# Designing a minibinder for a Stenotrophomonas SMI1/KNR4 protein

A tryptophan near the start of this Stenotrophomonas SMI1/KNR4 family protein offers its broad ring to a 69-residue minibinder. All structures and binding effects here are computed predictions, not experimental findings.

Target: MTPIEQFHKQIWAALGPVDEAAFEAIAAQPPSDAEVQAVEAVLDAPLPPEFVAFSRKSNGLLVVARTELWPEPELYSVGPAWKSWRGVMLFGFDTGDLPEWASLTTAAAALRDLEVEGVAPVFKVLGDHDRIWGVDRDGGSVLVMDGEIQRLDAPIAELYAAEIAELMDRQQEYVRTAPKR

Starting binder: MRNKLTKEEIAAIWAAQGVVEYADREGTDDPEELREYFLEQYREILAKLLKSPGTYSVDLSEFAERAAQ

This is the structural model for those sequences.
Amino acid sequence: MTPIEQFHKQIWAALGPVDEAAFEAIAAQPPSDAEVQAVEAVLDAPLPPEFVAFSRKSNGLLVVARTELWPEPELYSVGPAWKSWRGVMLFGFDTGDLPEWASLTTAAAALRDLEVEGVAPVFKVLGDHDRIWGVDRDGGSVLVMDGEIQRLDAPIAELYAAEIAELMDRQQEYVRTAPKR
Amino acid sequence: MRNKLTKEEIAAIWAAQGVVEYADREGTDDPEELREYFLEQYREILAKLLKSPGTYSVDLSEFAERAAQ
């Protein structure tokens, strides 16, 4: 099995258990070769080719909880931060329809502002500005938190799968603890 | 079952999540500021979607089918 096929299967396996009654998924337009090259030219590490191949089919894949079951917290409410962590997103290539906040380019600029070098961003938990997962120049997985690079032993797709699983756990916890009507 | 989101619904999803990311990053809880940011994002994204062909919803059930292969 090729690395591209393996990565696709790992993402599909991570998303297979996600309940479409509780979550939505969207993506932006597939990037052109020129759009891919433009983004790769400004990154401080190579993106995994298998991630690029996946993004040509599902650019900027966002998986987010449906508001009917897990509403957005009130903008001025007091509560635990995890109640805002209602999704997981693969950063996307800058296409016409991808919002800037979801782009690899914006994520890379955020890493530069933290003076983090040698990392290409890959994904984040929505609502959590403290953590960005990515790859270093050797293709090793990293977590950037508070400007520090933590090297991780698991492949990036497994880390994505773990965060999708955590998202499902948070959704179930929200439903279990929400006021009943 | 296929997800039948309209371009308006897709733009609203992107914009709503953009507000969450903005509020968290900027540390703001001003409802008028956040409402204006939502509307700006929504209008900008929708305008781009209306110029693009196709749909951008992703059918989660297809991932389950592909994972089983």

Each mutant is built from, and compared with, the best design so far. Mutated residues are the binder's; those they touch are the target's.

## Leu49 to Val, Arg66 to Glu

Leu49, in helix 2, rests against Asp97; Arg66, in helix 3, against Trp12. Do these mutations raise predicted binding?

They do, and both are kept. Glu66 still meets Trp12, while Val49 has no lasting contact. Binder Thr55 gains a backbone hydrogen bond to target Gln29, but neither mutation can be credited alone.

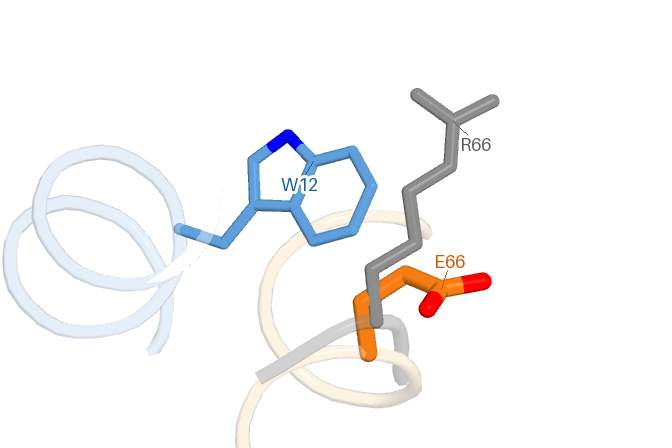
Arg66 to Glu beside Trp12, with old side chains gray, new ones orange and target residues blue. The close-ups each come from a single predicted structure, whose polar contacts are dashed; some don't hold up in repeat predictions, and the text doesn't count them.

## Asp24 to Leu, Ala64 to Val

Asp24, in helix 1, hydrogen-bonds to His129; Ala64, in helix 3, touches Gly16. Is this pair neutral for predicted binding?

No, it is very detrimental, leaving no reliable pose. Leucine's side chain cannot hydrogen-bond, and valine may crowd Gly16.

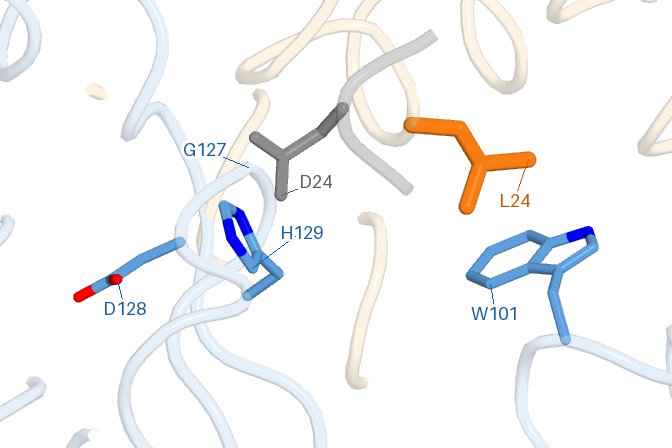
Asp24 to Leu, overlaid on the earlier pose, near Gly127 and His129.

## Gln17 to Ser, Phe63 to Leu, Glu66 to His

Gln17, in helix 1, touches Val64, Trp101 and Leu126 and hydrogen-bonds to Glu72. In helix 3, Phe63 covers Trp12 and Leu15, and Glu66 meets Trp12. Is this mutant predicted to outperform the best design so far?

No, it falls far short and cannot be placed confidently. Serine may be too short to replace glutamine, though any of the three could be responsible.

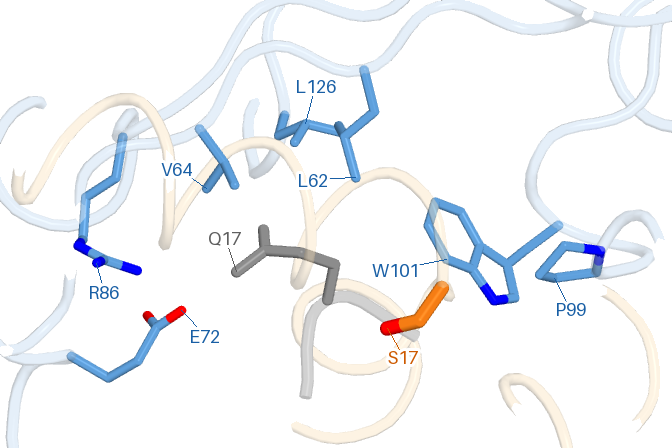
Gln17 to Ser, overlaid on the earlier pose, near Glu72, Trp101 and Leu126.

## Arg2 to Tyr, Trp14 to Glu, Tyr56 to Met

Arg2 forms a salt bridge with Glu24. Trp14, in helix 1, lies against Ile26, Pro99 and Trp101, while loop residue Tyr56 pairs backbones with Ala27. Do these mutations raise predicted binding?

They lower it sharply, and no convincing pose emerges. Putting a charge in Trp14's largely hydrophobic surroundings is the likeliest cause.

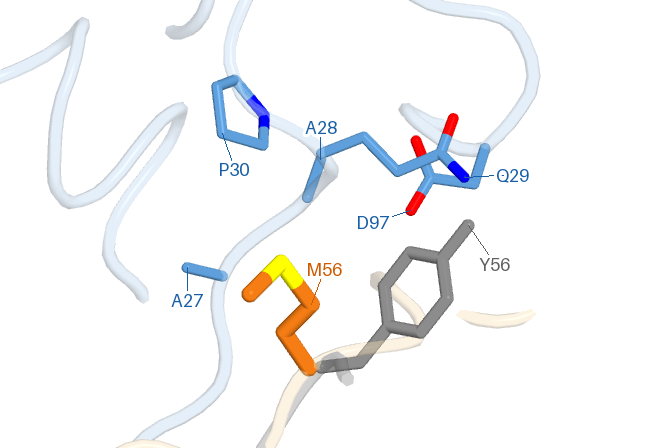
Tyr56 to Met near Ala27, Gln29 and Asp97.

## Gln17 to Leu, Pro31 to Ile, Phe63 to Gly

Gln17 bonds to Glu72, Pro31 in helix 2 touches Leu75 and Tyr76, and Phe63 covers Trp12. Is this set neutral for predicted binding?

No, it is severely detrimental, and the pose is uncertain. Leucine forfeits glutamine's polar tip, and glycine may loosen helix 3.

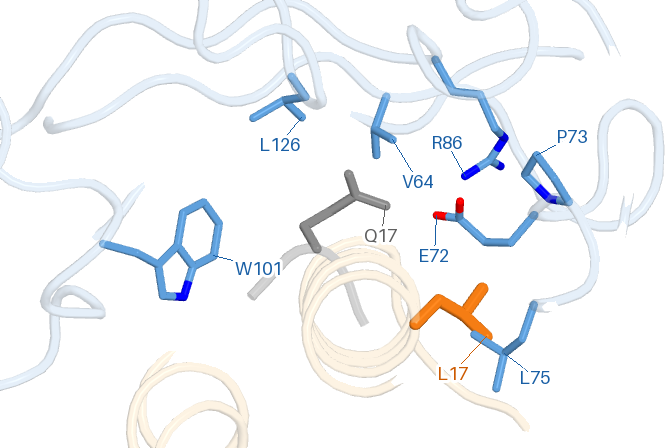
Gln17 to Leu, overlaid on the earlier pose, near Glu72 and Trp101.

## Tyr56 to Met, Ser57 to His

Besides pairing with Ala27, Tyr56 touches Ala28 and Gln29 and hydrogen-bonds to Asp97. Neighboring Ser57 grazes Ala25. Is this mutant expected to bind better?

No, it is about on par and is not kept. Met56 retains the backbone bond, and His57 only brushes the target's strand. The tyrosine ring therefore seems dispensable.

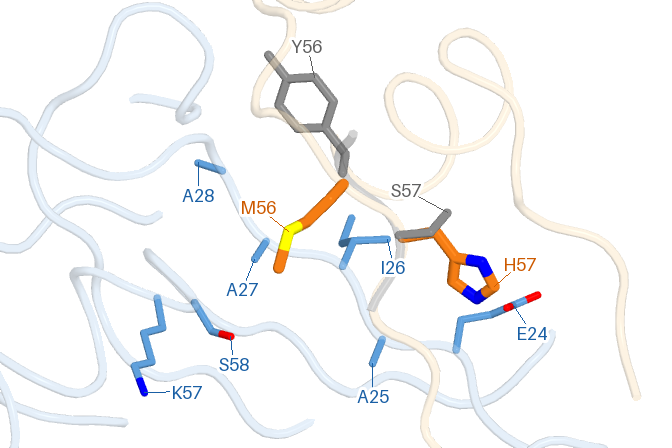
Tyr56 to Met and Ser57 to His along Glu24 through Ala28.

## Arg2 to Trp, Gly18 to Met, Val58 to Ile

Arg2 pairs with Glu24, and Gly18 in helix 1 skims Trp101. Loop residue Val58 bonds to Ala25's backbone and touches Ile26, Ala27 and Leu61. Do these mutations raise predicted binding?

They lower it greatly. Trp2 touches Glu20, without the salt bridge, and Ile58 loses Ala27 and Leu61. Met18 reaches Pro99 and Trp101 while binder Trp14 loses Trp101, suggesting competition for space.

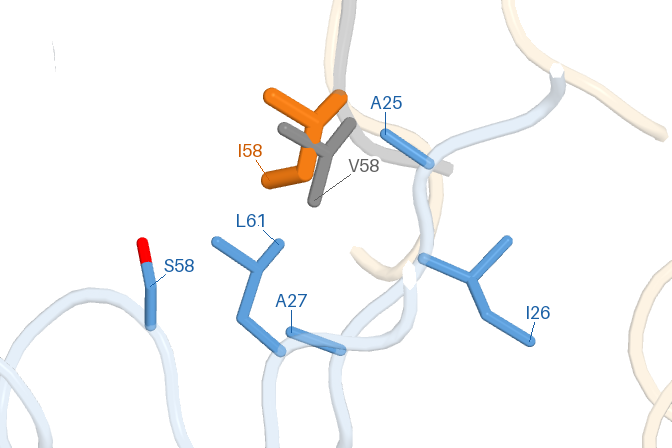
Val58 to Ile beside Ala25, Ile26 and Leu61.

## Leu5 to Phe, Ile13 to Val

Leu5, ahead of helix 1, touches Glu24; Ile13, within it, touches Glu24 and Ile26. Is this pair neutral for predicted binding?

No, it is detrimental. Phe5 adds contact with Ile26, but Val13 loses Glu24. The shorter side chain may pack less snugly, or the ring may fit awkwardly.

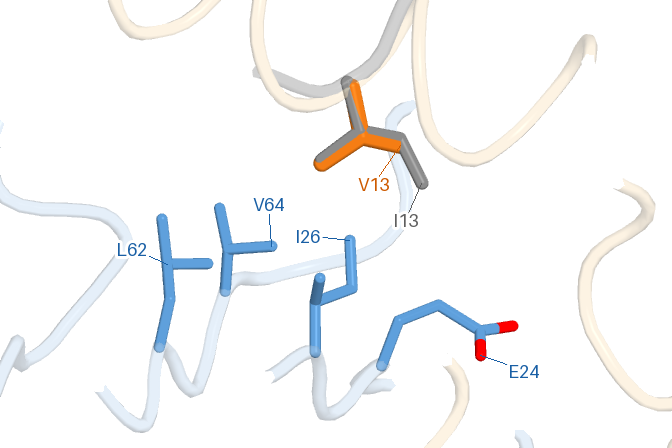
Ile13 to Val near Glu24 and Ile26.

## Asp24 to Gln, Tyr56 to Lys

Asp24 hydrogen-bonds to His129, and Tyr56 to Ala27 and Asp97. Is this mutant predicted to outperform the best design so far?

Yes, and both mutations carry forward. Gln24 bonds to Gly127's backbone while still touching His129. Lys56 keeps the Ala27 pairing and adds a bond to the backbone of target Lys57. These new bonds plausibly help, though their separate effects are unknown.

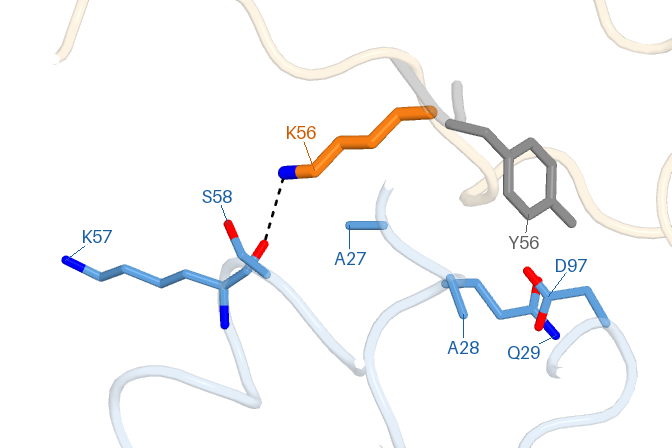
Tyr56 to Lys near target Ala27 and Lys57.

## Val49 to Asn, Phe63 to Thr

Val49 grazes Asp97, and Phe63 covers Trp12 and Leu15. Do these mutations raise predicted binding?

They reduce it steeply. Asn49 remains marginal to the interface, and Thr63 touches only Trp12. Both residues are poor helix formers, which may matter more than the contacts.

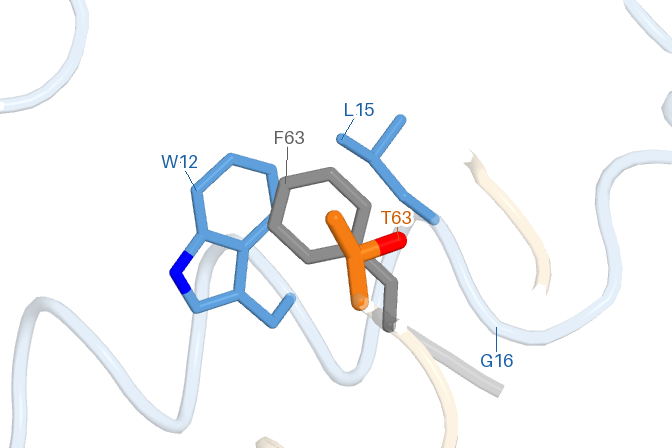
Phe63 to Thr near Trp12 and Leu15.

## Trp14 to Arg, Gly18 to Phe

Trp14 spans Ile26 through Ala28, Asp97, Pro99 and Trp101; Gly18 skims Trp101. Is this pair neutral for predicted binding?

No, it is very harmful, with no dependable pose. A charge again replaces the tryptophan and bulk again replaces the glycine; either could disrupt packing around Trp101.

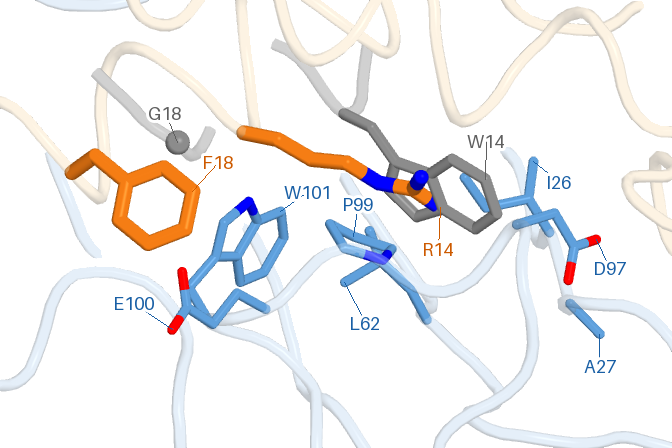
Trp14 to Arg and Gly18 to Phe near Ile26, Pro99 and Trp101.

## Leu5 to Tyr, Ser52 to His

Leu5 now touches Glu24 and Ile26, while loop residue Ser52 meets Asp97. Is this mutant expected to bind better?

No, it underperforms. Tyr5 hydrogen-bonds to the target's Arg66, and His52 adds Gln29 and Gly96. These gains do not explain the decline, though both mutants with a ring at position 5 fare worse.

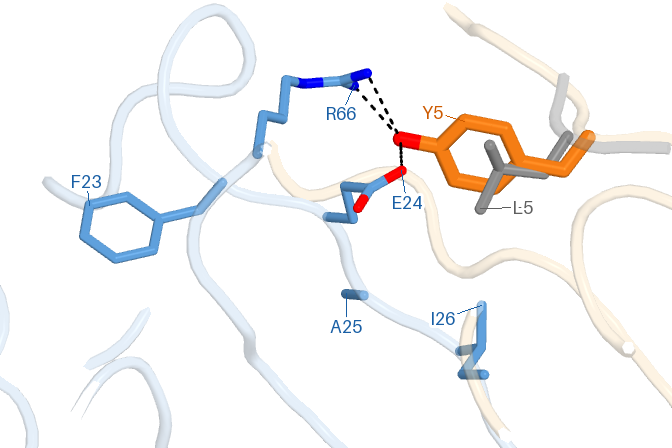
Leu5 to Tyr near target Glu24, Ile26 and Arg66.

## Ile45 to Phe, Lys56 to Ser

Ile45, in helix 2, brushes Pro99; Lys56 bonds to the backbones of Ala27 and Lys57. Do these mutations raise predicted binding?

They lower it. Phe45 settles against Pro99, but Ser56 keeps only the Ala27 backbone bond. Binder Glu21 and Gln24 also lose their bonds to Gly127, perhaps because helix 1 shifts.

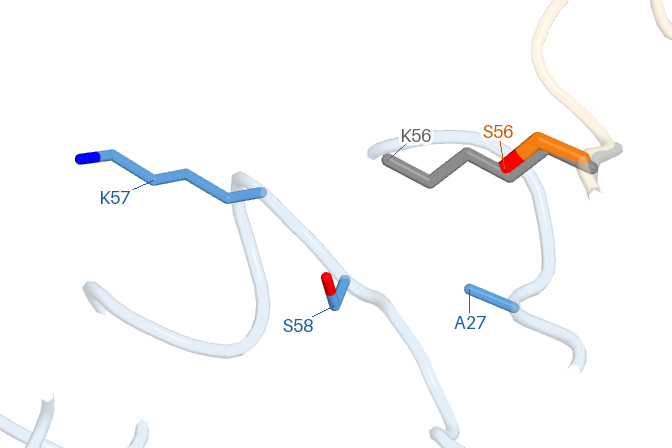
Lys56 to Ser near target Ala27 and Lys57.

## Asp59 to Val, Phe63 to Ser, Glu66 to Arg

Loop residue Asp59 sits near the like-charged Glu20. Phe63 covers Trp12 and Leu15, and Glu66 touches Trp12. Is this set neutral for predicted binding?

No, it is beneficial, and all three are kept. Val59 just grazes Glu20, probably relieving repulsion. Ser63 still touches Trp12, while the restored Arg66 makes no stable contact. Binder Leu60 now reaches Leu15, perhaps compensating for the ring. Earlier failures involving position 63 thus need not mean phenylalanine is essential.

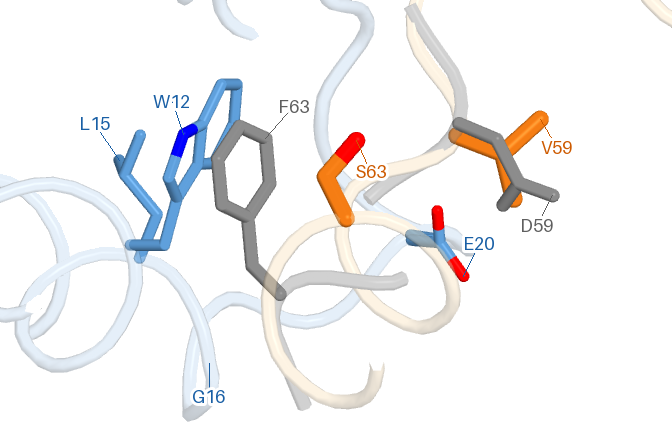
Phe63 to Ser and Asp59 to Val near Trp12, Leu15 and Glu20.

## Ile10 to Val, Leu60 to Tyr

Ile10, in helix 1, touches Ile26. Leu60, in helix 3, nestles among Leu15, Val18, Glu20 and Ala25. Is this mutant predicted to outperform the best design so far?

No, it underperforms. Val10 retains Ile26, and Tyr60 adds Trp12 and hydrogen bonds to the backbone of Val18 through Glu20. The contacts offer no clear explanation.

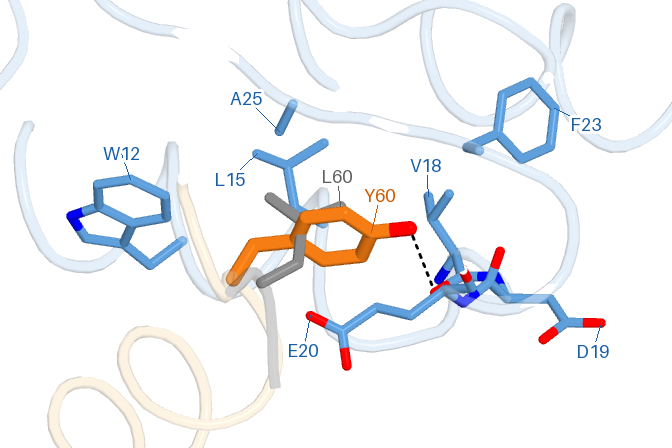
Leu60 to Tyr among Trp12, Leu15, Val18 and Glu20.

## What this target wants

The best design overall carries Asp24 to Gln, Leu49 to Val, Tyr56 to Lys, Asp59 to Val and Phe63 to Ser. It is predicted to bind far better than the start, with a confidently modelled interface.

Final binder: MRNKLTKEEIAAIWAAQGVVEYAQREGTDDPEELREYFLEQYREILAKVLKSPGTKSVVLSESAERAAQ

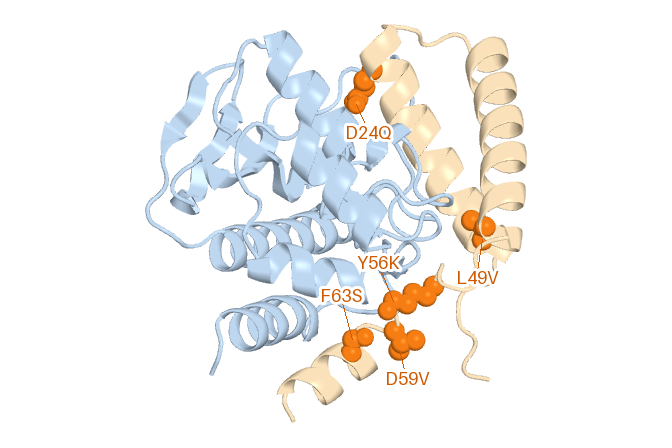
The final complex, with the target pale blue, the binder pale orange and changed side chains as orange spheres.

Because the mutations came in groups, individual preferences remain inferences. In the binder's first helix, the predictions favor Trp14 between target Ile26 and Trp101, with Ile10 and Ile13 also against Ile26. They favor binder Gln17 beside Trp101, Glu21 paired with target Lys124, and Gln24 bonding to target Gly127.

Further along, they favor binder Lys56 and Val58 pairing backbones with target Ala27 and Ala25, an uncharged position 59 near target Glu20, and Leu60 against target Leu15 and Val18. Binder position 63 can be small in that setting.

The predictions argue against charge at binder position 14, bulk at 18, leucine at 24 and rings at 5 or 60, even where a larger side chain adds contacts.